# Engineering an antibody Fv against an Algoriphagus cupin protein

The target is a cupin domain-containing protein from *Algoriphagus*.

Target sequence: MHLNSNFTENKPLQTKKLFSPTEGSVITIKLEANAEMKEHTTKTPALLLGIVGEVVFENEKGIKEIICQGDYIEIEPDVKHWLLAKTDSNLILIK

Starting Fv, numbered sequentially along each chain: VH: EVQLVQSGAEVKKPGSSVKVSCKASGGDFSDYYINWVRQAPGQGLEWMGGIRVKYGTTNYAQKFQGRVTITADESTSTAYMELSSLRSEDTAVYFCAREDGPLILNFDIWGQGTMVTVSS VL: QSVLTQPPSASGTPGLRVTISCSGSSSNIGRYTVNWYQHLPGTAPKLLIHSNNKRPSGVPDRFSGSKSGTSASLAISGLQSEDEADYYCAALINSRADLVFGGGTKLTVL

All structures and effects on binding described here are computed, not measured.

## Heavy-chain CDR-H2

For the starting binder, which is the first template, heavy-chain Thr57Lys is predicted to hinder binding severely. The threonine rests against target Gly62, whereas the lysine variant cannot be placed on the target with confidence. A long, charged side chain may not fit so near the target's backbone.

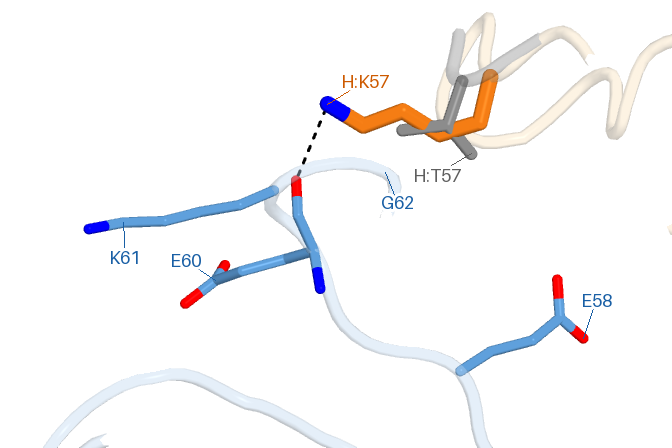
Heavy-chain Thr57Lys near target Glu60, Lys61 and Gly62, with the old side chain gray, the new one orange and target residues blue. Only one of the repeated predictions is pictured each time, with dashes for its possible hydrogen bonds; a bond that most other predictions lack is treated as absent in the text.

If heavy-chain Tyr55His is introduced, binding is expected to weaken. Histidine keeps the tyrosine's hydrogen bond to target Glu39 and its contact with Trp82, but no longer packs against Glu39 and Glu60. The smaller ring probably covers this patch less well, and a new backbone hydrogen bond between heavy-chain Ile104 and target Lys86 does not appear to compensate.

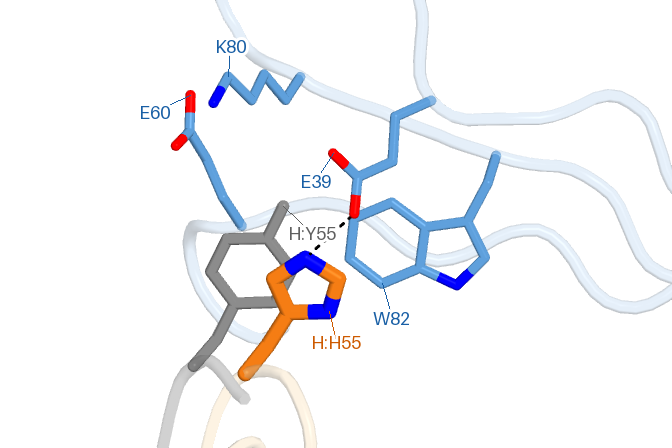
Heavy-chain Tyr55His with target Glu39, Glu60, Lys80 and Trp82.

Carrying heavy-chain Lys54Gln, the binder has poorer predicted binding than the template. The lysine forms a salt bridge with target Glu39, which a neutral amide cannot reproduce. Loss of charge is a plausible cause, although the variant's modelled position is too uncertain to confirm it. The starting design remains the template.

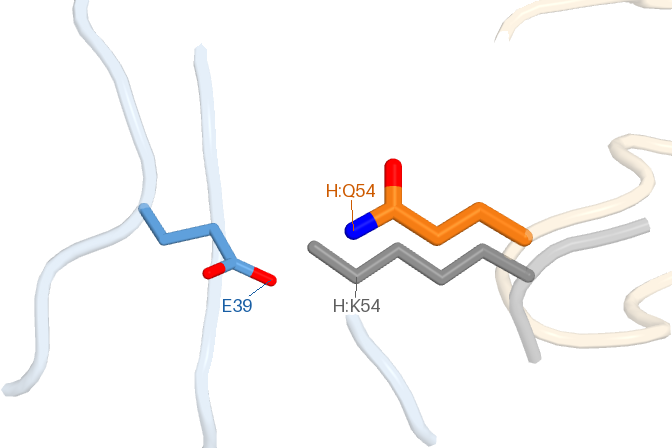
Heavy-chain Lys54Gln beside target Glu39.

## Heavy-chain CDR-H3

Engineered into the template, heavy-chain Ile104Met loosens modelled binding. Isoleucine touches target Val56; methionine also reaches Lys64 and Ile66 and makes a backbone hydrogen bond to Lys86. Meanwhile, light-chain Thr33 loses its hydrogen bond to target Lys86. That loss, or the cost of ordering a flexible side chain, may outweigh the extra reach.

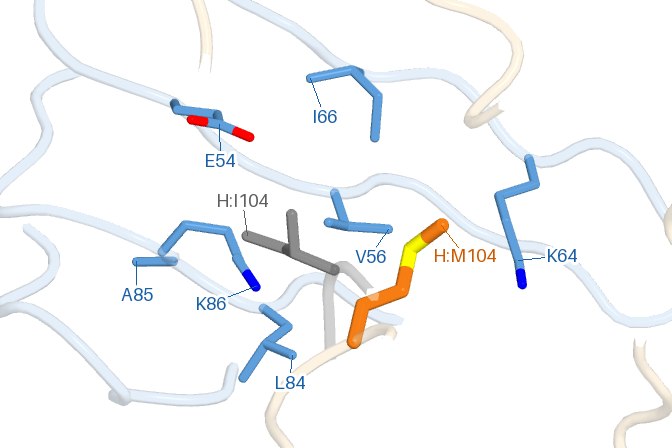
Heavy-chain Ile104Met among target Val56, Lys64, Ile66 and Lys86.

The computed effect of heavy-chain Ile104Val is to leave binding about the same. Valine, like isoleucine, is branched and nonpolar, and it maintains the contact with target Val56. Isoleucine's extra carbon therefore seems to contribute little. The substitution is not adopted.

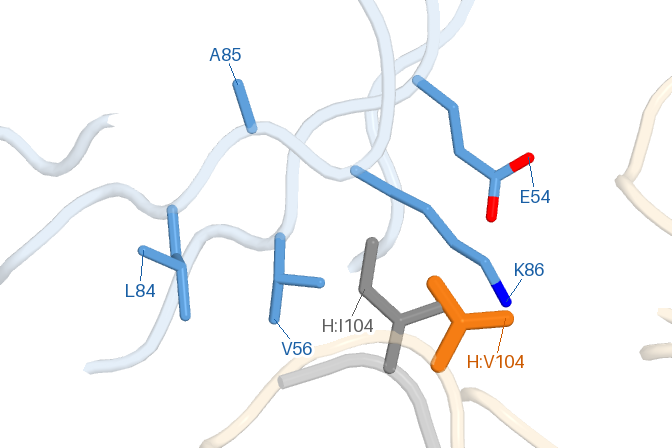
Heavy-chain Ile104Val with target Val56, Leu84 and Lys86.

For this binder, heavy-chain Ile104Pro is predicted to help binding. Proline retains target Val56 and adds packing against Leu84 and Lys86, while light-chain Arg31 gains a hydrogen bond to the backbone of target Gln69. Because its ring restricts backbone rotation, proline may hold the loop in a shape that suits this surface. This variant becomes the template.

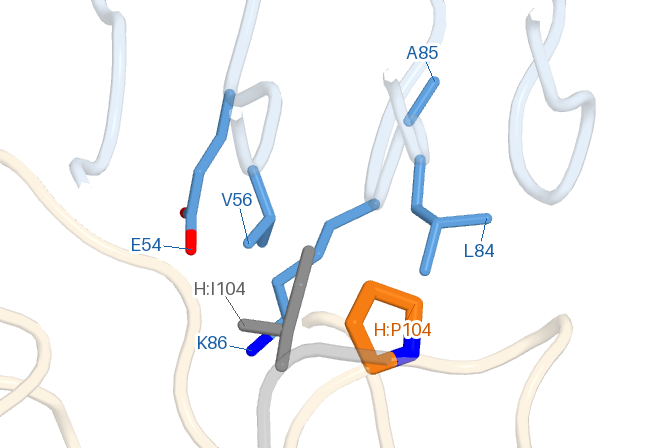
Heavy-chain Ile104Pro with target Val56, Leu84 and Lys86.

If heavy-chain Leu105Val is introduced, binding is expected to weaken sharply. The leucine only grazes target Lys64 and Lys86, yet the valine variant yields no reliable model of the complex. These marginal contacts do not explain so large an effect, and leucine stays.

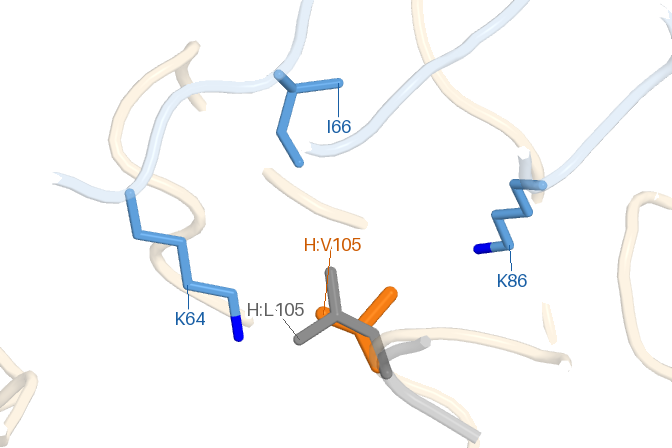
Heavy-chain Leu105Val near target Lys64, Ile66 and Lys86.

Carrying heavy-chain Pro102Ser, the binder is essentially unchanged in predicted binding. The proline lies at the fringe of the interface, brushing target Asn34 and Ala85, and serine brushes only Asn34. Neither side chain appears to contribute much, and the template keeps its proline.

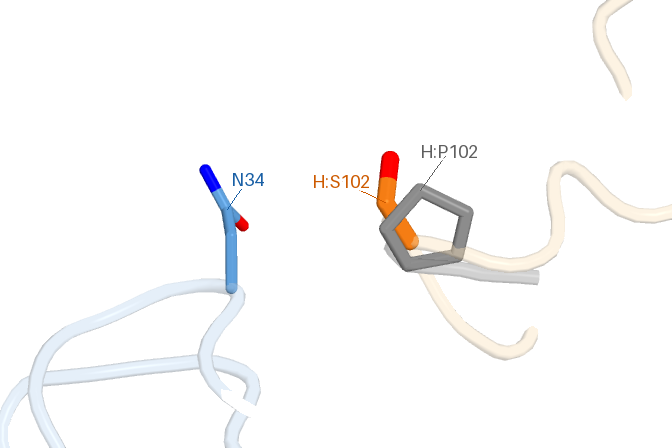
Heavy-chain Pro102Ser beside target Asn34.

Engineered together into the template, heavy-chain Gly101Arg and Pro102Ser tighten modelled binding. Glycine scarcely meets target Leu84, whereas arginine lies against it and forms salt bridges with Glu36 and Glu39. The serine remains peripheral. Elsewhere, heavy-chain Asn59 gains contact with target Lys64, heavy-chain Lys54 loses its bridge to target Glu39, and heavy-chain Leu103 leaves target Asn34.

Since the serine alone was neutral, arginine probably supplies the gain, its aliphatic stem suiting the target leucine and its charged tip the glutamates. Both substitutions enter the template.

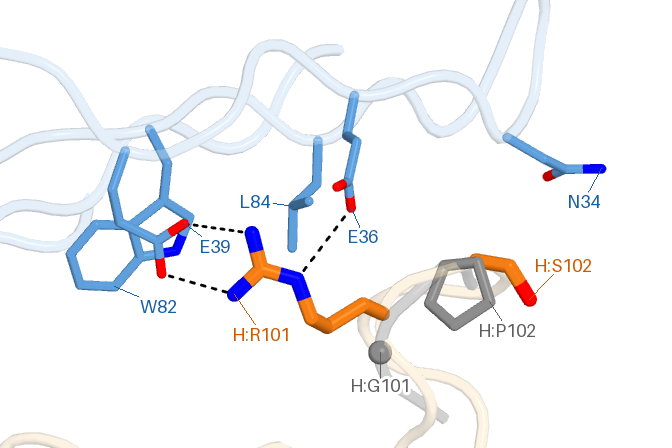
Heavy-chain Gly101Arg and Pro102Ser with target Asn34, Glu36, Glu39 and Leu84.

## Light-chain loops and heavy-chain CDR-H1

With light-chain Arg96Asn, computed target engagement is comparable to the template's. Both side chains only skim target Lys64 and Glu65, which may explain the tolerance. Neighbouring light-chain Ser95 loses its hydrogen bond to target Glu65 without evident cost. The substitution is not carried forward.

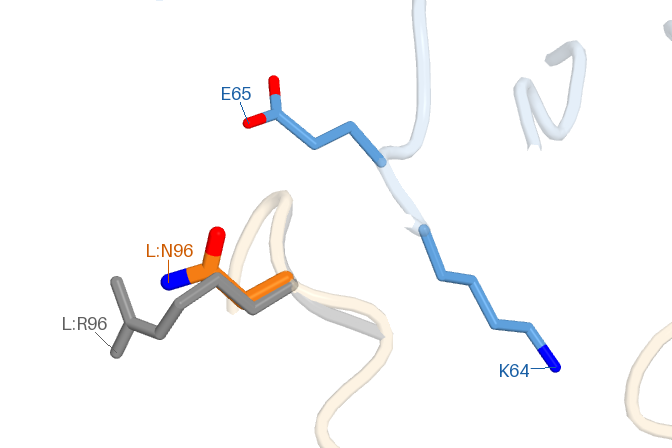
Light-chain Arg96Asn near target Lys64 and Glu65.

Together, heavy-chain Tyr33Asn and light-chain Tyr32Pro are predicted to hinder binding greatly. In the template, the heavy-chain tyrosine hydrogen-bonds to target Glu58 and Trp82 and packs against Glu58 and Leu84. The light-chain tyrosine covers target Glu54, Ile66 and Cys68. The variant has no dependable bound arrangement and is discarded. Losing aromatic surface is a likely cause, but the two substitutions' effects cannot be separated.

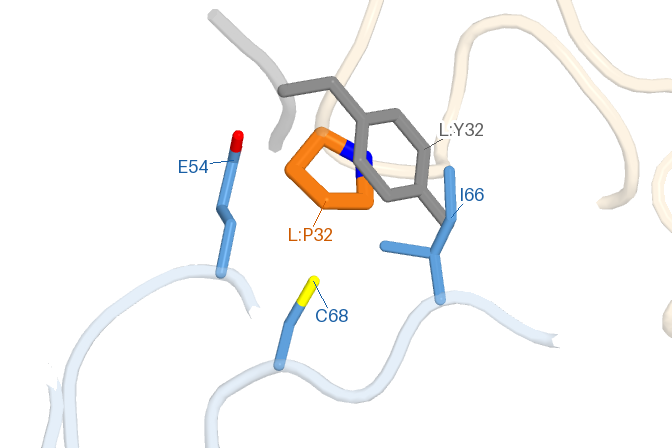
Light-chain Tyr32Pro with target Glu54, Ile66 and Cys68.

## The surfaces around target Lys86 and Glu39

If heavy-chain Asn106Asp is introduced, binding is expected to improve. Asparagine hardly engages target Lys86, but aspartate forms a salt bridge with it, apparently benefiting from a complementary charge with no added bulk. Other contacts shift too: heavy-chain Arg52 bridges to target Glu58, and heavy-chain Lys54 regains target Glu39. Heavy-chain Tyr33 gives up its contacts with target Glu58 and its hydrogen bond to Trp82, settling against target Lys64. This variant becomes the template.

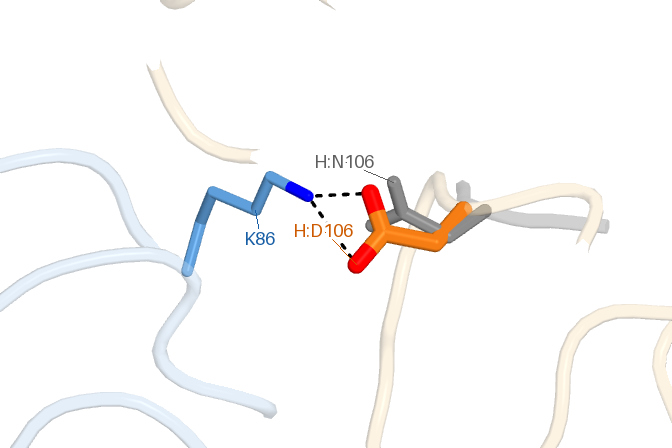
Heavy-chain Asn106Asp beside target Lys86.

Carrying heavy-chain Arg101Ile and light-chain Ser51Asp, the binder is impaired in predicted binding. The arginine bridges to target Glu36 and Glu39 and rests on Trp82 and Leu84, whereas isoleucine makes no lasting contact. The light-chain aspartate replaces serine's hydrogen bond to target Lys86 with a salt bridge and packing. Heavy-chain Arg52 also loses target Glu58 and Trp82. The losses plausibly exceed the gains, though neither substitution is tested alone. Neither is kept.

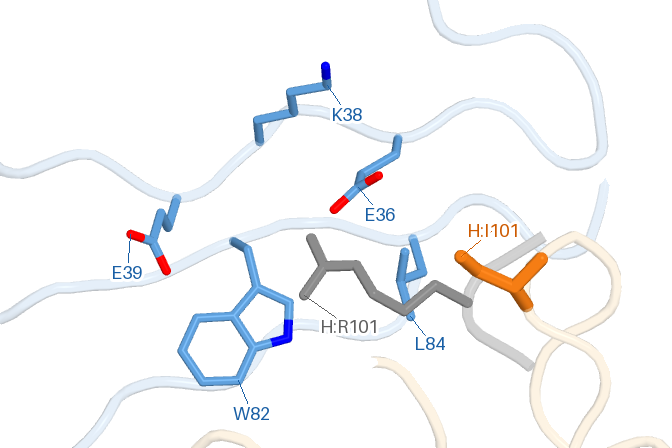
Heavy-chain Arg101Ile with target Glu36, Glu39, Trp82 and Leu84.

Engineered into the template, heavy-chain Ser102His and Pro104Asp loosen modelled binding drastically. Where serine only approached target Asn34, histidine meets Leu84. Aspartate touches target Lys86 but lacks proline's backbone hydrogen bond to it and its packing against Leu84. Heavy-chain Arg101 and Leu105 also lose target Leu84 and Val56, respectively. A carboxylate may suit this nonpolar patch poorly, or histidine may displace its neighbours. The pair is dropped.

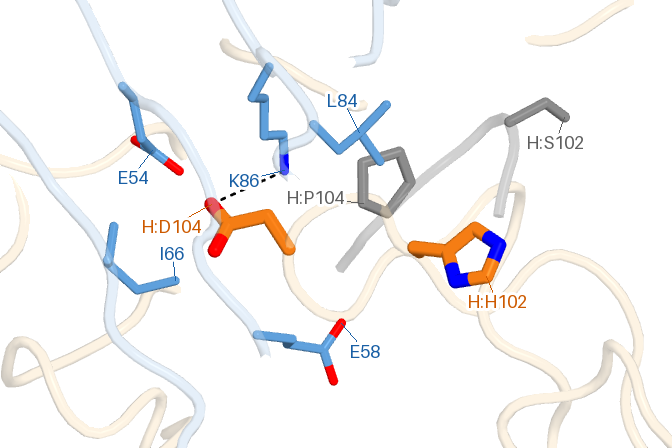
Heavy-chain Ser102His and Pro104Asp near target Leu84 and Lys86, with the old binder superimposed on the new pose.

Heavy-chain Leu105Phe greatly reduces computed target engagement. In the current template, leucine nestles against target Val56, Ile66 and Lys86. Phenylalanine keeps Val56 and Ile66 but exchanges Lys86 for Lys64. Among other shifts, light-chain Thr33 loses a hydrogen bond to target Glu54, and heavy-chain Arg52 its bridge to target Glu58. As the smaller valine also fared badly, the site seems to favor leucine's particular size and shape, and leucine is retained.

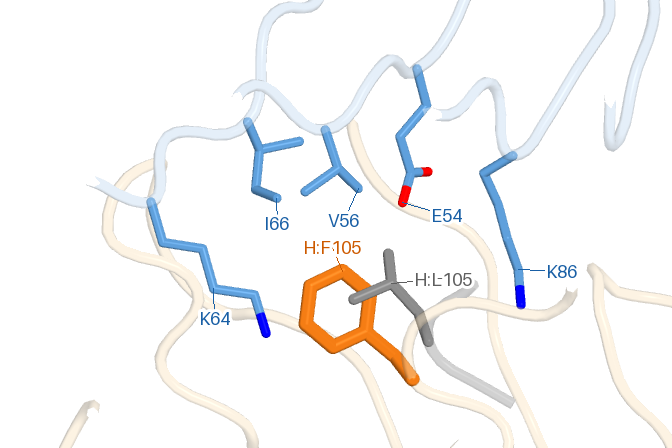
Heavy-chain Leu105Phe among target Val56, Lys64, Ile66 and Lys86.

For this binder, heavy-chain Tyr55Arg is predicted to hinder binding strongly. Arginine turns the hydrogen bond with target Glu39 into a salt bridge and still touches Trp82 but, like histidine, loses the packing against Glu39 and Glu60. It also brings positive charge near target Lys80, while heavy-chain Arg101 loses its own bridge to target Glu39. Poorer packing, repulsion and competition for the glutamate may all contribute. The template is unchanged.

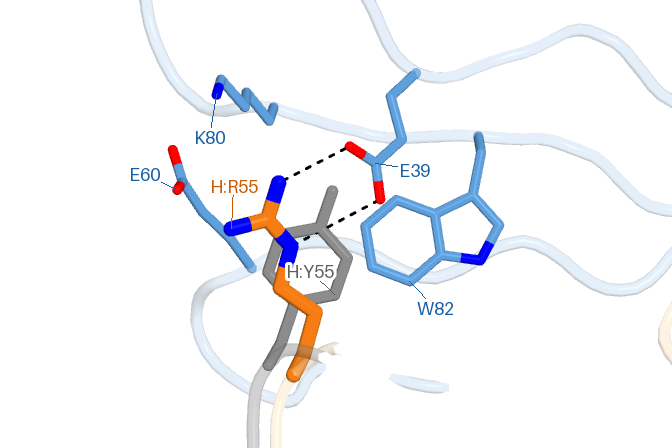
Heavy-chain Tyr55Arg with target Glu39, Glu60, Lys80 and Trp82.

## The whole interface

The best design carries heavy-chain Gly101Arg, Pro102Ser, Ile104Pro and Asn106Asp. It is predicted to bind far better than the starting Fv, and its interface is modelled with confidence.

Final sequence: VH: EVQLVQSGAEVKKPGSSVKVSCKASGGDFSDYYINWVRQAPGQGLEWMGGIRVKYGTTNYAQKFQGRVTITADESTSTAYMELSSLRSEDTAVYFCAREDRSLPLDFDIWGQGTMVTVSS VL: QSVLTQPPSASGTPGLRVTISCSGSSSNIGRYTVNWYQHLPGTAPKLLIHSNNKRPSGVPDRFSGSKSGTSASLAISGLQSEDEADYYCAALINSRADLVFGGGTKLTVL

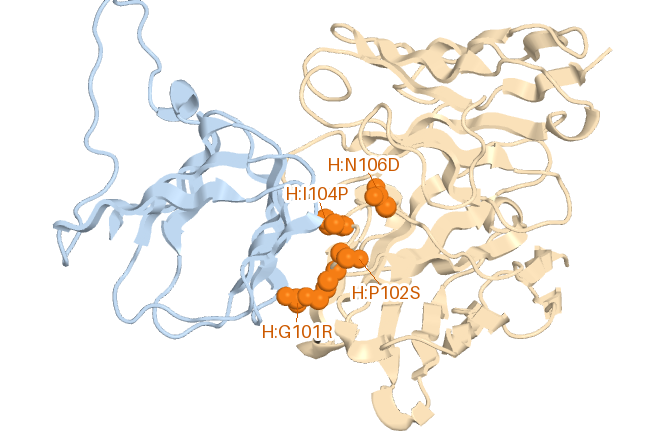
The final complex, with the target pale blue, the binder pale orange and side chains that differ from the start as orange spheres.

The predictions favor complementary charges around a closely fitted nonpolar centre. Heavy-chain Arg52, Lys54 and Arg101 meet the acidic surface of target Glu36, Glu39 and Glu58, while heavy-chain Glu99 and Asp106 pair with target Lys64 and Lys86. Compact heavy-chain Pro104 and aliphatic Leu105 cover target Leu84, Val56 and Ile66. Tyrosine is favored at heavy-chain 55, and the tyrosines at heavy-chain 33 and light-chain 32 are best kept, although they were tested only together. Heavy-chain 102 and light-chain 96 tolerate the small polar replacements tried.

The predictions argue against lysine at heavy-chain 57, removing the charge at 54, placing arginine at 55 near target Lys80, or resizing heavy-chain Leu105. At heavy-chain 104, they disfavor a long, flexible side chain and possibly an acidic one.